Designing a minibinder against the phosphocarrier protein HPr from Carboxydocella

Target sequence: MVQQTAAVKNPTGLHARPAALLIQAASRFKADIRLAKGEKEVDARSLMGILTLTARPGDILTVKASGEDAAQAVATITTLVQSPLDEM

Starting binder sequence: SFIDPEAVAEEIYKELSEVDKELAEEFYEVFMGDEGYENSREEGDPGGSIILEFEMEKGTLILTVGPDNRLKVTVRDKNGKEYVWDVVAEDQ

Predicted starting complex, target first:
Amino acid sequence: MVQQTAAVKNPTGLHARPAALLIQAASRFKADIRLAKGEKEVDARSLMGILTLTARPGDILTVKASGEDAAQAVATITTLVQSPLDEM
Amino acid sequence: SFIDPEAVAEEIYKELSEVDKELAEEFYEVFMGDEGYENSREEGDPGGSIILEFEMEKGTLILTVGPDNRLKVTVRDKNGKEYVWDVVAEDQ
Repeated sequence: MVQQTAAVKNPTGLHARPAALLIQAASRFKADIRLAKGEKEVDARSLMGILTLTARPGDILTVKASGEDAAQAVATITTLVQSPLDEM
Repeated sequence: SFIDPEAVAEEIYKELSEVDKELAEEFYEVFMGDEGYENSREEGDPGGSIILEFEMEKGTLILTVGPDNRLKVTVRDKNGKEYVWDVVAEDQ
């Protein structure tokens, strides 16, 4: 398992559209990808799961992955979490 | 600002249960579960809707995320009949 922390940089947090963009990116990988905030951990491909995190700007998420391309998945998802997704 | 997934799921579940209880139960498990979508695509121009599809035993769950953080939930049964809910995530 590979993991890395990331601070949410998106000005509005991980609302429906930023979450959907993360899911699209996650779909490119074979790894099982999880997003965690505190004690709550959700599938990175679950729109409702991501919304349940209630991730606001500045919140610290842990991106976790396991599988064949886990390192690439963690790097990509971490970079996106730290991006202004609303402007994409 | 944030959609309440449990509230949305409960409302849809109640409405679907009136017509197909087994479909409603499967919808709830998939919508609230930790299964990922099976297909994603963009519809229309750049910055258009993002469509997430989930195949189910009793039908198909389709989540459409448009500009401005609007969410539309579509459940299509095995007969091709569609049930649609517009979920608005405005200021909170």

All structures and binding effects here are computed, and none is measured experimentally.

1. Problem: Binder Phe2 rests on target His15 and Thr54, Glu35 grazes target Arg45 and Ser46, and Ser40 grazes target Gln24 and Ser27. What does Phe2→Tyr + Glu35→Val + Ser40→Leu do to the starting design, our first reference? Solution: Predicted affinity is about the same. Tyr2 keeps only Thr54, Val35 stays marginal, and Leu40 meets target Ile23 and Gln24. The gain and loss may cancel, and the reference stays.

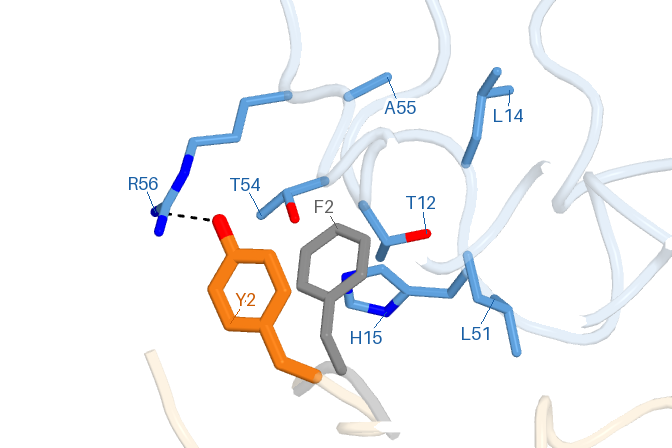
Phe2→Tyr near target His15 and Thr54, with the old side chain gray, the new one orange and target residues blue. Only one of the repeated predictions is pictured each time, with dashes for its possible hydrogen bonds; the description keeps to bonds found in a majority of the models.

2. Problem: Binder Gly66 brushes target Arg17, while Asn69 lies against target His15 and hydrogen-bonds to the Ala16 and Arg17 backbone. How does Gly66→Ala + Asn69→Asp fare? Solution: Predicted affinity is higher, making this the reference. Ala66 remains peripheral. Asp69 keeps the backbone bonds, adds one to His15 and touches Ala16. A carboxylate plausibly suits the exposed backbone NH groups at this start of a target helix.

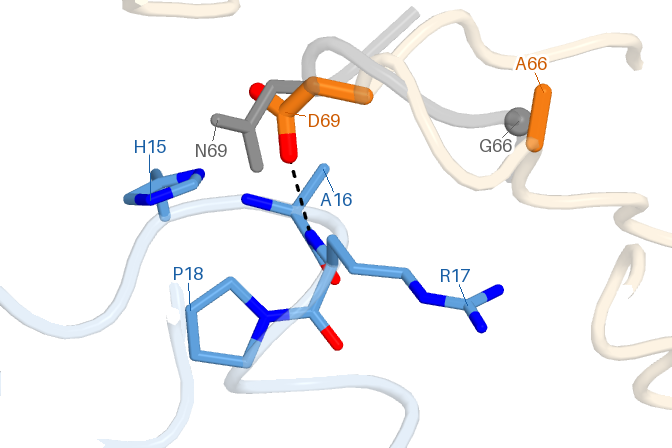
Gly66→Ala + Asn69→Asp beside target His15, Ala16 and Arg17.

3. Problem: In the binder's strands, Glu42 touches target Gln24, Leu52 target Ile23 and Leu47, and Leu63 target Leu47. What follows from Glu42→Ala + Leu52→Ile + Leu63→Tyr? Solution: The design is more likely to bind, by the model, and becomes the reference. Ala42 adds Ile23, Ile52 trades Leu47 for target Ala20, and Tyr63 adds target Met48. Binder Leu71 now reaches Leu47, and binder Tyr37 meets target Asp43 and Arg45. Broader hydrophobic packing may explain it, though no single substitution can be credited.

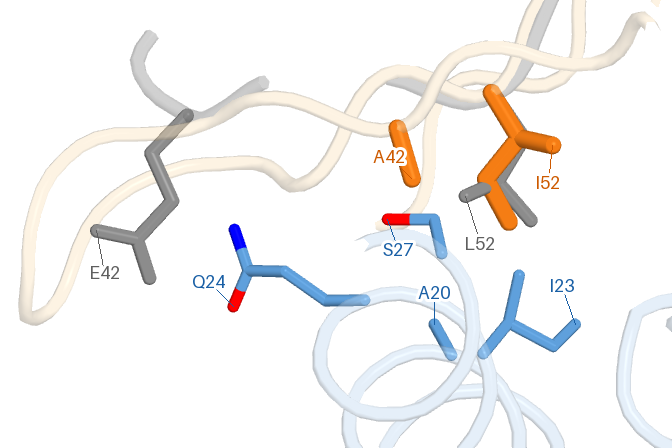
Glu42→Ala + Leu52→Ile near target Ala20, Ile23 and Gln24, with the old binder laid onto the new pose.

4. Problem: Binder Phe31 contacts target Met48, Tyr37 covers target Asp43, Arg45 and Ser46, and Ile50 covers target Arg17, Ala20 and Leu21. What about Phe31→Met + Tyr37→Glu + Ile50→Glu? Solution: Predicted affinity is much lower, so the reference holds. Met31 keeps Met48, and Glu50 forms a salt bridge with Arg17 but sits against nonpolar Ala20 and Leu21. Glu37 approaches target Asp32 and Asp43. Charge repulsion and a partly buried carboxylate probably outweigh the bridge.

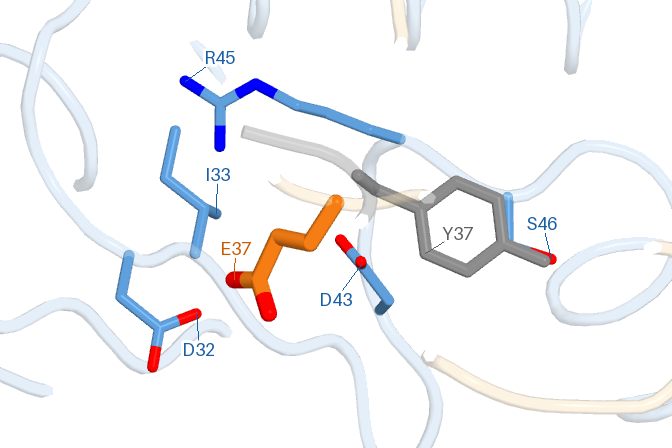
Tyr37→Glu near target Asp32, Asp43 and Arg45.

5. Problem: Binder Tyr37 lies on target Asp43, Arg45 and Ser46, Ala42 on target Ile23 and Gln24, and Asp69 on target His15 through Arg17. How does Tyr37→Ala + Ala42→Gly + Asp69→Tyr compare? Solution: By the model, binding is far less likely, and the substitutions are dropped. Ala37 and Gly42 offer only backbone hydrogen bonds. Tyr69 bonds to target Asp86 but abandons the Ala16 and Arg17 backbone. Losses at all three sites could contribute.

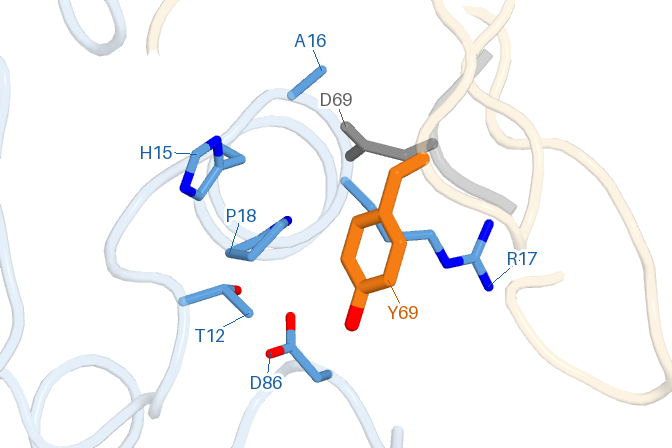
Asp69→Tyr among target His15, Arg17 and Asp86.

6. Problem: Binder Gly47 and Ala66 both skim target Arg17. What is the effect of Gly47→Asp + Ala66→Gly? Solution: Predicted affinity hardly moves, and the reference stays. Asp47 finds no stable partner, Gly66 stays marginal, and binder Ile50 and Pro67 slip off Arg17. Undoing Ala66 at no evident cost suggests that Asp69 drove the gain in trial 2.

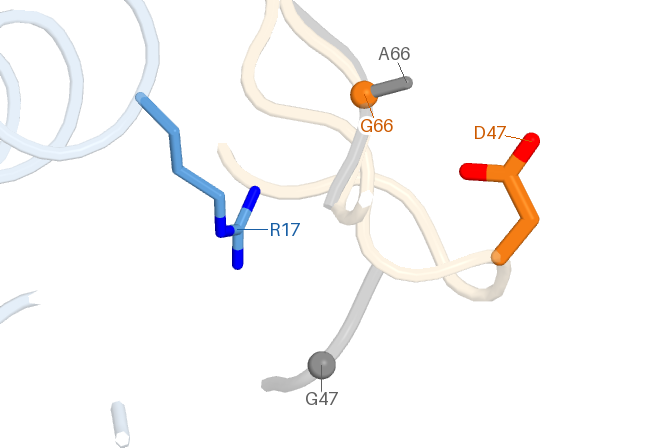
Gly47→Asp + Ala66→Gly near target Arg17.

7. Problem: Binder Phe31 presses on target Met48, and Gly44 just reaches target Gln24. What happens with Phe31→Ala + Gly44→Thr? Solution: A new reference results, with higher predicted affinity. Thr44 hydrogen-bonds to Gln24. Ala31 only brushes Met48, but binder Met32 now meets that residue, and binder Pro5 gains target Leu51 and Thr52. Removing the ring may let the helices settle closer, though the new bond could matter as much.

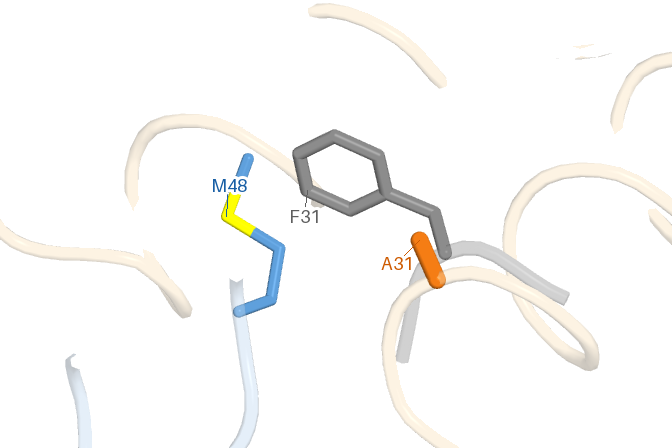
Phe31→Ala beside target Met48.

8. Problem: Binder Ser1 has no lasting contact, while Ile50 sits on target Arg17, Ala20 and Leu21. Where does Ser1→Val + Ile50→Tyr lead? Solution: Predicted affinity is lower, leaving the reference in place. Val1 grazes target His15, and Tyr50 keeps its neighbors while adding target Gln24. The contacts do not explain the decline, though a ring may fit this helix face poorly.

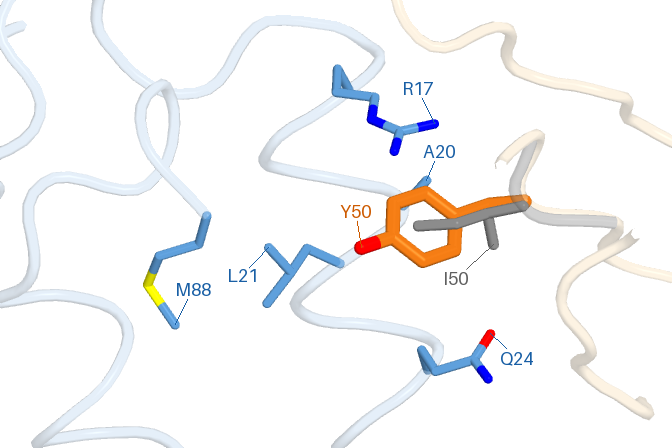
Ile50→Tyr against target Arg17, Ala20, Leu21 and Gln24.

9. Problem: Binder Ala31 skims target Ser46, Met48 and Gly49. Tyr37 covers target Asp43, Arg45 and Ser46, now hydrogen-bonding to the serine. How does Ala31→Leu + Tyr37→Asn fare? Solution: The model makes this design less likely to bind, so it is set aside. Asn37 loses Arg45 and the hydrogen bond. Leu31 only grazes Met48, binder Met32 leaves it, and binder Asp34 loses its salt bridge to target Arg34. Crowding at 31 or reduced coverage at 37 could be responsible.

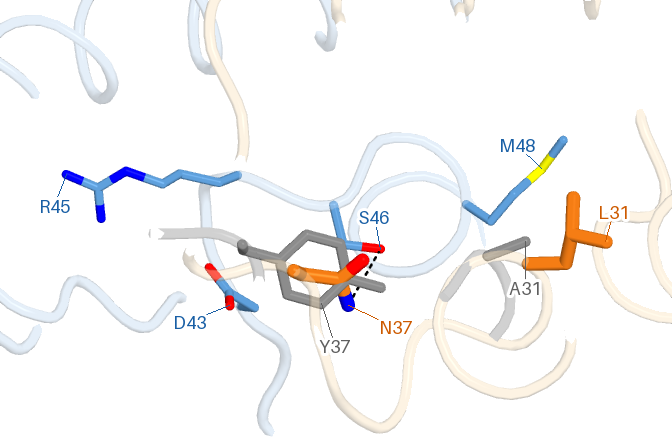
Ala31→Leu + Tyr37→Asn near target Asp43, Ser46 and Met48.

10. Problem: Binder Ile3 touches target Leu51, Glu6 brushes target Thr52, and Ser49 brushes target Arg17. What comes of Ile3→Leu + Glu6→Phe + Ser49→Asn? Solution: Predicted affinity is essentially unchanged, as is the reference. Leu3 keeps Leu51, Phe6 settles on Thr52, and Asn49 stays peripheral. The salt bridge between binder Asp34 and target Arg34 disappears, so it may be dispensable or offset by the new packing.

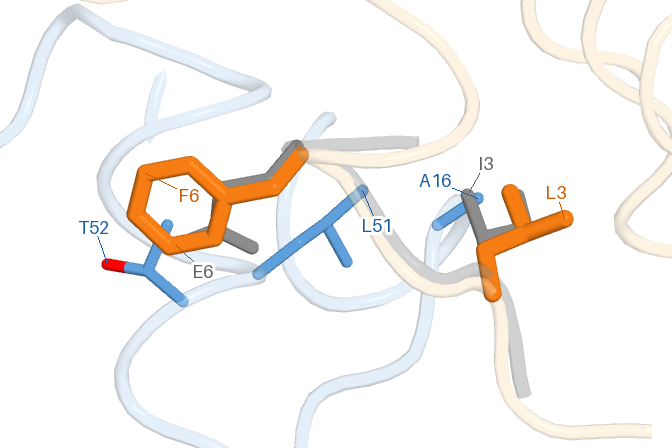
Ile3→Leu + Glu6→Phe beside target Leu51 and Thr52.

11. Problem: Binder Ala42 touches target Gln24, and Ile50 spans target Arg17, Ala20 and Leu21. What does Ala42→Met + Ile50→Val do? Solution: Binding is less likely, by the model, and neither substitution is kept. Met42 adds target Ile23, but Val50 retains only Ala20. Valine, one carbon shorter, probably leaves this patch underfilled.

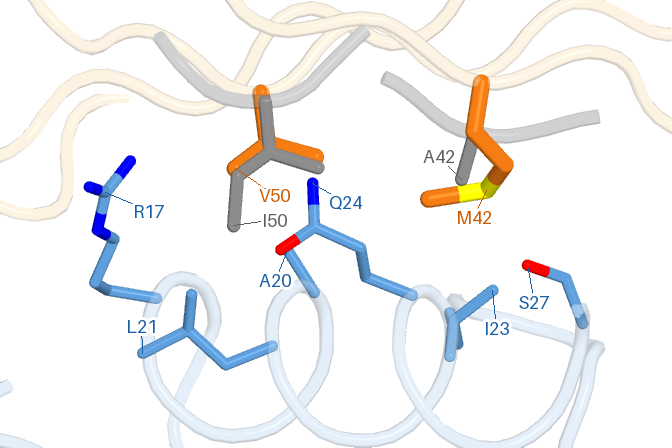
Ala42→Met + Ile50→Val along target Arg17, Ala20, Leu21, Ile23 and Gln24.

12. Problem: Binder Ser1 lacks a steady partner, and Asp69 bonds to the backbone of target Ala16 and Arg17. How does Ser1→Asn + Asp69→Glu compare? Solution: The reference stays, because predicted affinity is lower. Asn1 brushes target His15. Glu69 loses the Ala16 bond and nears the like charge of target Asp86, suggesting that length matters here as well as charge.

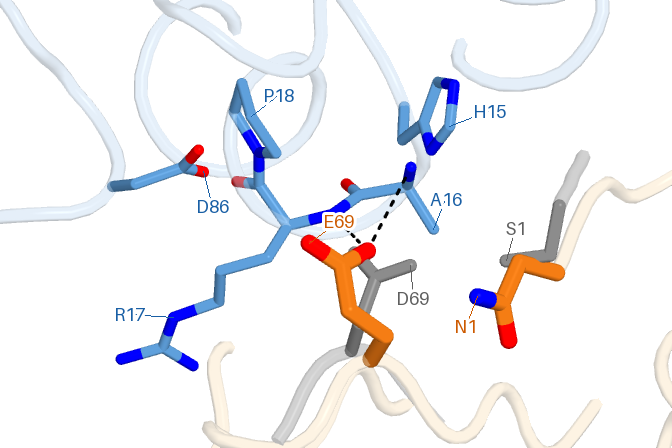
Ser1→Asn + Asp69→Glu near target His15, Ala16, Arg17 and Asp86.

13. Problem: Binder Glu43 grazes target Gln24, and Ala66 grazes target Arg17. What follows from Glu43→Asp + Ala66→Ser? Solution: The design is about as likely to bind, by the model, and the reference remains. Both new residues stay at the fringe, where modest changes probably matter little.

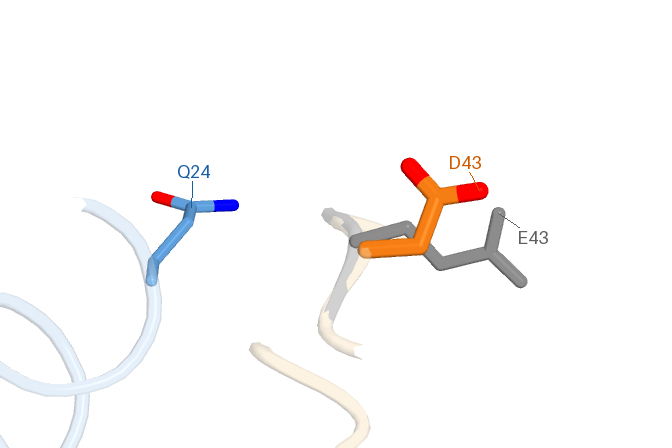
Glu43→Asp near target Gln24.

14. Problem: Binder Tyr37 lies on target Asp43, Arg45 and Ser46, bonding to the last, and Ile52 contacts target Ala20 and Ile23. What about Tyr37→Phe + Ile52→Phe? Solution: Predicted affinity is far lower, and the pair is discarded. Both rings keep the same neighbors, but Phe37 has no hydroxyl and loses the Ser46 bond. That loss, crowding by Phe52, or both may be the cause.

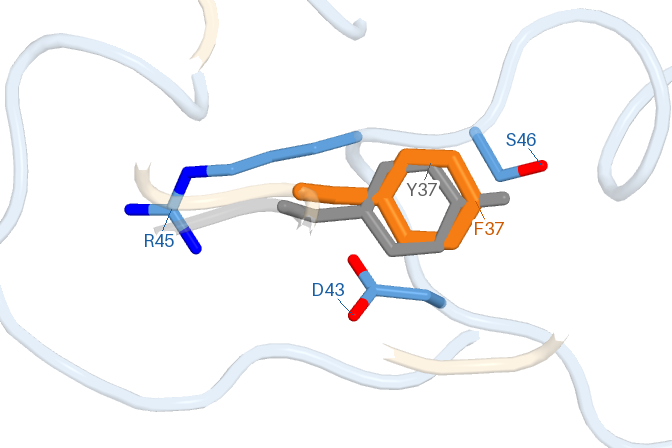
Tyr37→Phe against target Asp43, Arg45 and Ser46.

15. Problem: Binder Val65 nestles against target Ala16, Arg17 and Ala20, and Pro67 leans on Arg17. What happens with Val65→Ala + Pro67→Glu? Solution: This design has lower predicted affinity and is dropped. Ala65 retains only a backbone hydrogen bond to Arg17, and Glu67 touches that arginine without forming a salt bridge. Lost hydrophobic packing is a likely reason, perhaps alongside a floppier loop.

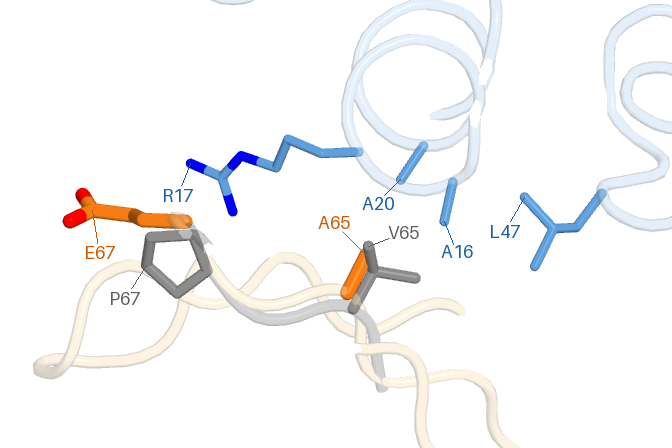
Val65→Ala + Pro67→Glu near target Ala16, Arg17 and Ala20.

16. Problem: Binder Ser17 makes no lasting contact, and Ser49 skims target Arg17. What is the effect of Ser17→Ala + Ser49→Asn? Solution: Predicted affinity stays level, so the reference holds. Neither residue gains a partner, and binder Asp69 loses its packing on target Arg17 but keeps the backbone bonds, which probably matter more.

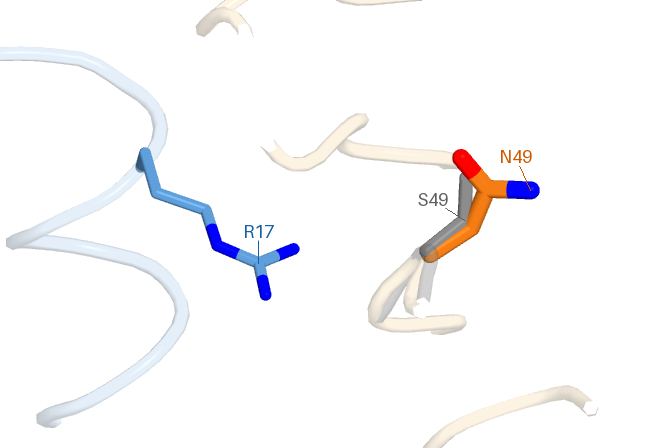
Ser49→Asn near target Arg17.

17. Problem: Binder Ile50 covers target Arg17, Ala20 and Leu21, while Ala66 brushes Arg17. How does Ile50→Tyr + Ala66→Trp fare? Solution: By the model it is less likely to bind, and the reference stands. Tyr50 again adds target Gln24, and Trp66 hardly engages. Since trial 8 also declines with Tyr50, that shared substitution is the likelier cause.

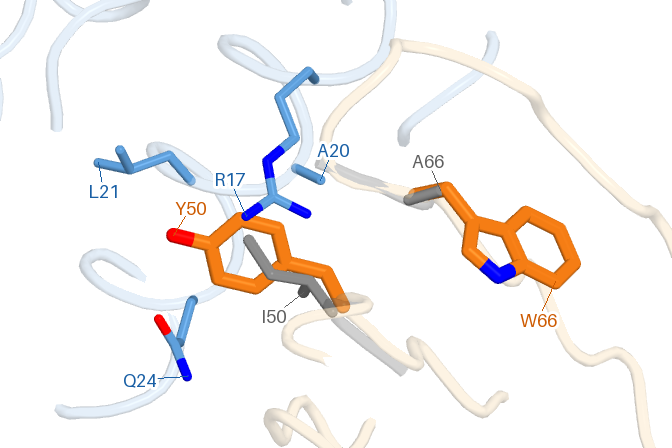
Ile50→Tyr + Ala66→Trp near target Arg17, Leu21 and Gln24.

18. Problem: Binder Phe2 now has no stable contact, Ala31 skims target Ser46, Met48 and Gly49, and Ile52 touches target Ala20 and Ile23. What comes of Phe2→Met + Ala31→Glu + Ile52→Leu? Solution: Predicted affinity is lower, and nothing carries forward. Met2 grazes target His15, and Leu52 keeps its neighbors. Glu31 hydrogen-bonds to Ser46 and the Met48 backbone, but binder Met32, Asp34 and Tyr37 each lose contact. As in trial 9, a larger residue at 31 may displace its neighbors.

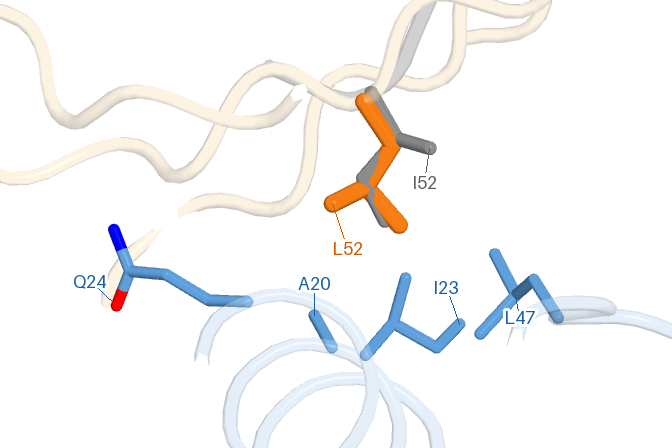
Ile52→Leu beside target Ala20 and Ile23.

19. Problem: Binder Phe2 has no steady partner, Tyr37 bonds to target Ser46 beside Asp43 and Arg45, and Leu71 touches target Leu47. Where does Phe2→Leu + Tyr37→Trp + Leu71→Asn lead? Solution: The model rates it less likely to bind, so the reference stays. Leu2 gains target His15, but Trp37 loses the Ser46 bond, polar Asn71 leaves Leu47, and binder Asp69 releases the backbone of target Ala16. These losses probably outweigh the gain.

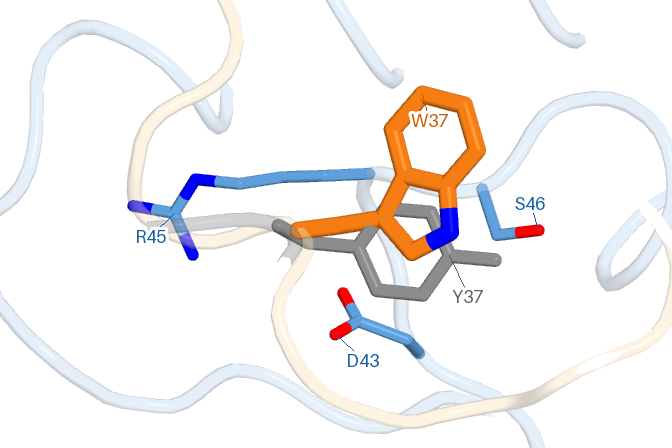
Tyr37→Trp against target Asp43, Arg45 and Ser46.

The best design overall comes from trial 7 and carries Phe31→Ala + Glu42→Ala + Gly44→Thr + Leu52→Ile + Leu63→Tyr + Gly66→Ala + Asn69→Asp. Its predicted affinity is much higher than the starting design's, and its interface is modelled with confidence.

Final binder sequence: SFIDPEAVAEEIYKELSEVDKELAEEFYEVAMGDEGYENSRAETDPGGSIIIEFEMEKGTLIYTVAPDDRLKVTVRDKNGKEYVWDVVAEDQ

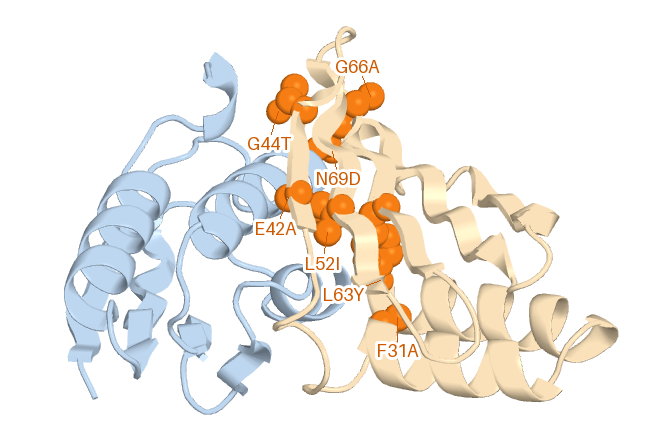
The final complex, with the target pale blue, the binder pale orange and side chains that differ from the start as orange spheres.

The predictions favor a hydrophobic center with well-placed polar edges, although substitutions come in groups and individual roles are inferred. Along the target helix from Ala16 to Gln24, they favor branched aliphatic side chains: binder Ile50, Ile52 and Val65. Target Leu47 and Met48 take binder Tyr63, Leu71 and Met32, with a small residue at binder position 31, while binder Ile3 and Pro5 cover target Leu51. At the edges, the model prefers a short carboxylate, binder Asp69, on the backbone of target Ala16 and Arg17. Binder Tyr37 offers both a ring and a hydroxyl near target Ser46, and binder Thr44 hydrogen-bonds to target Gln24.

The predictions argue against rings at binder positions 50 and 52, shrinking 50 or 65, enlarging 31 or 69, and replacing Tyr37. They also disfavor acidic side chains that crowd target Asp32, Asp43 or Asp86. Extra contacts alone do not ensure higher predicted affinity.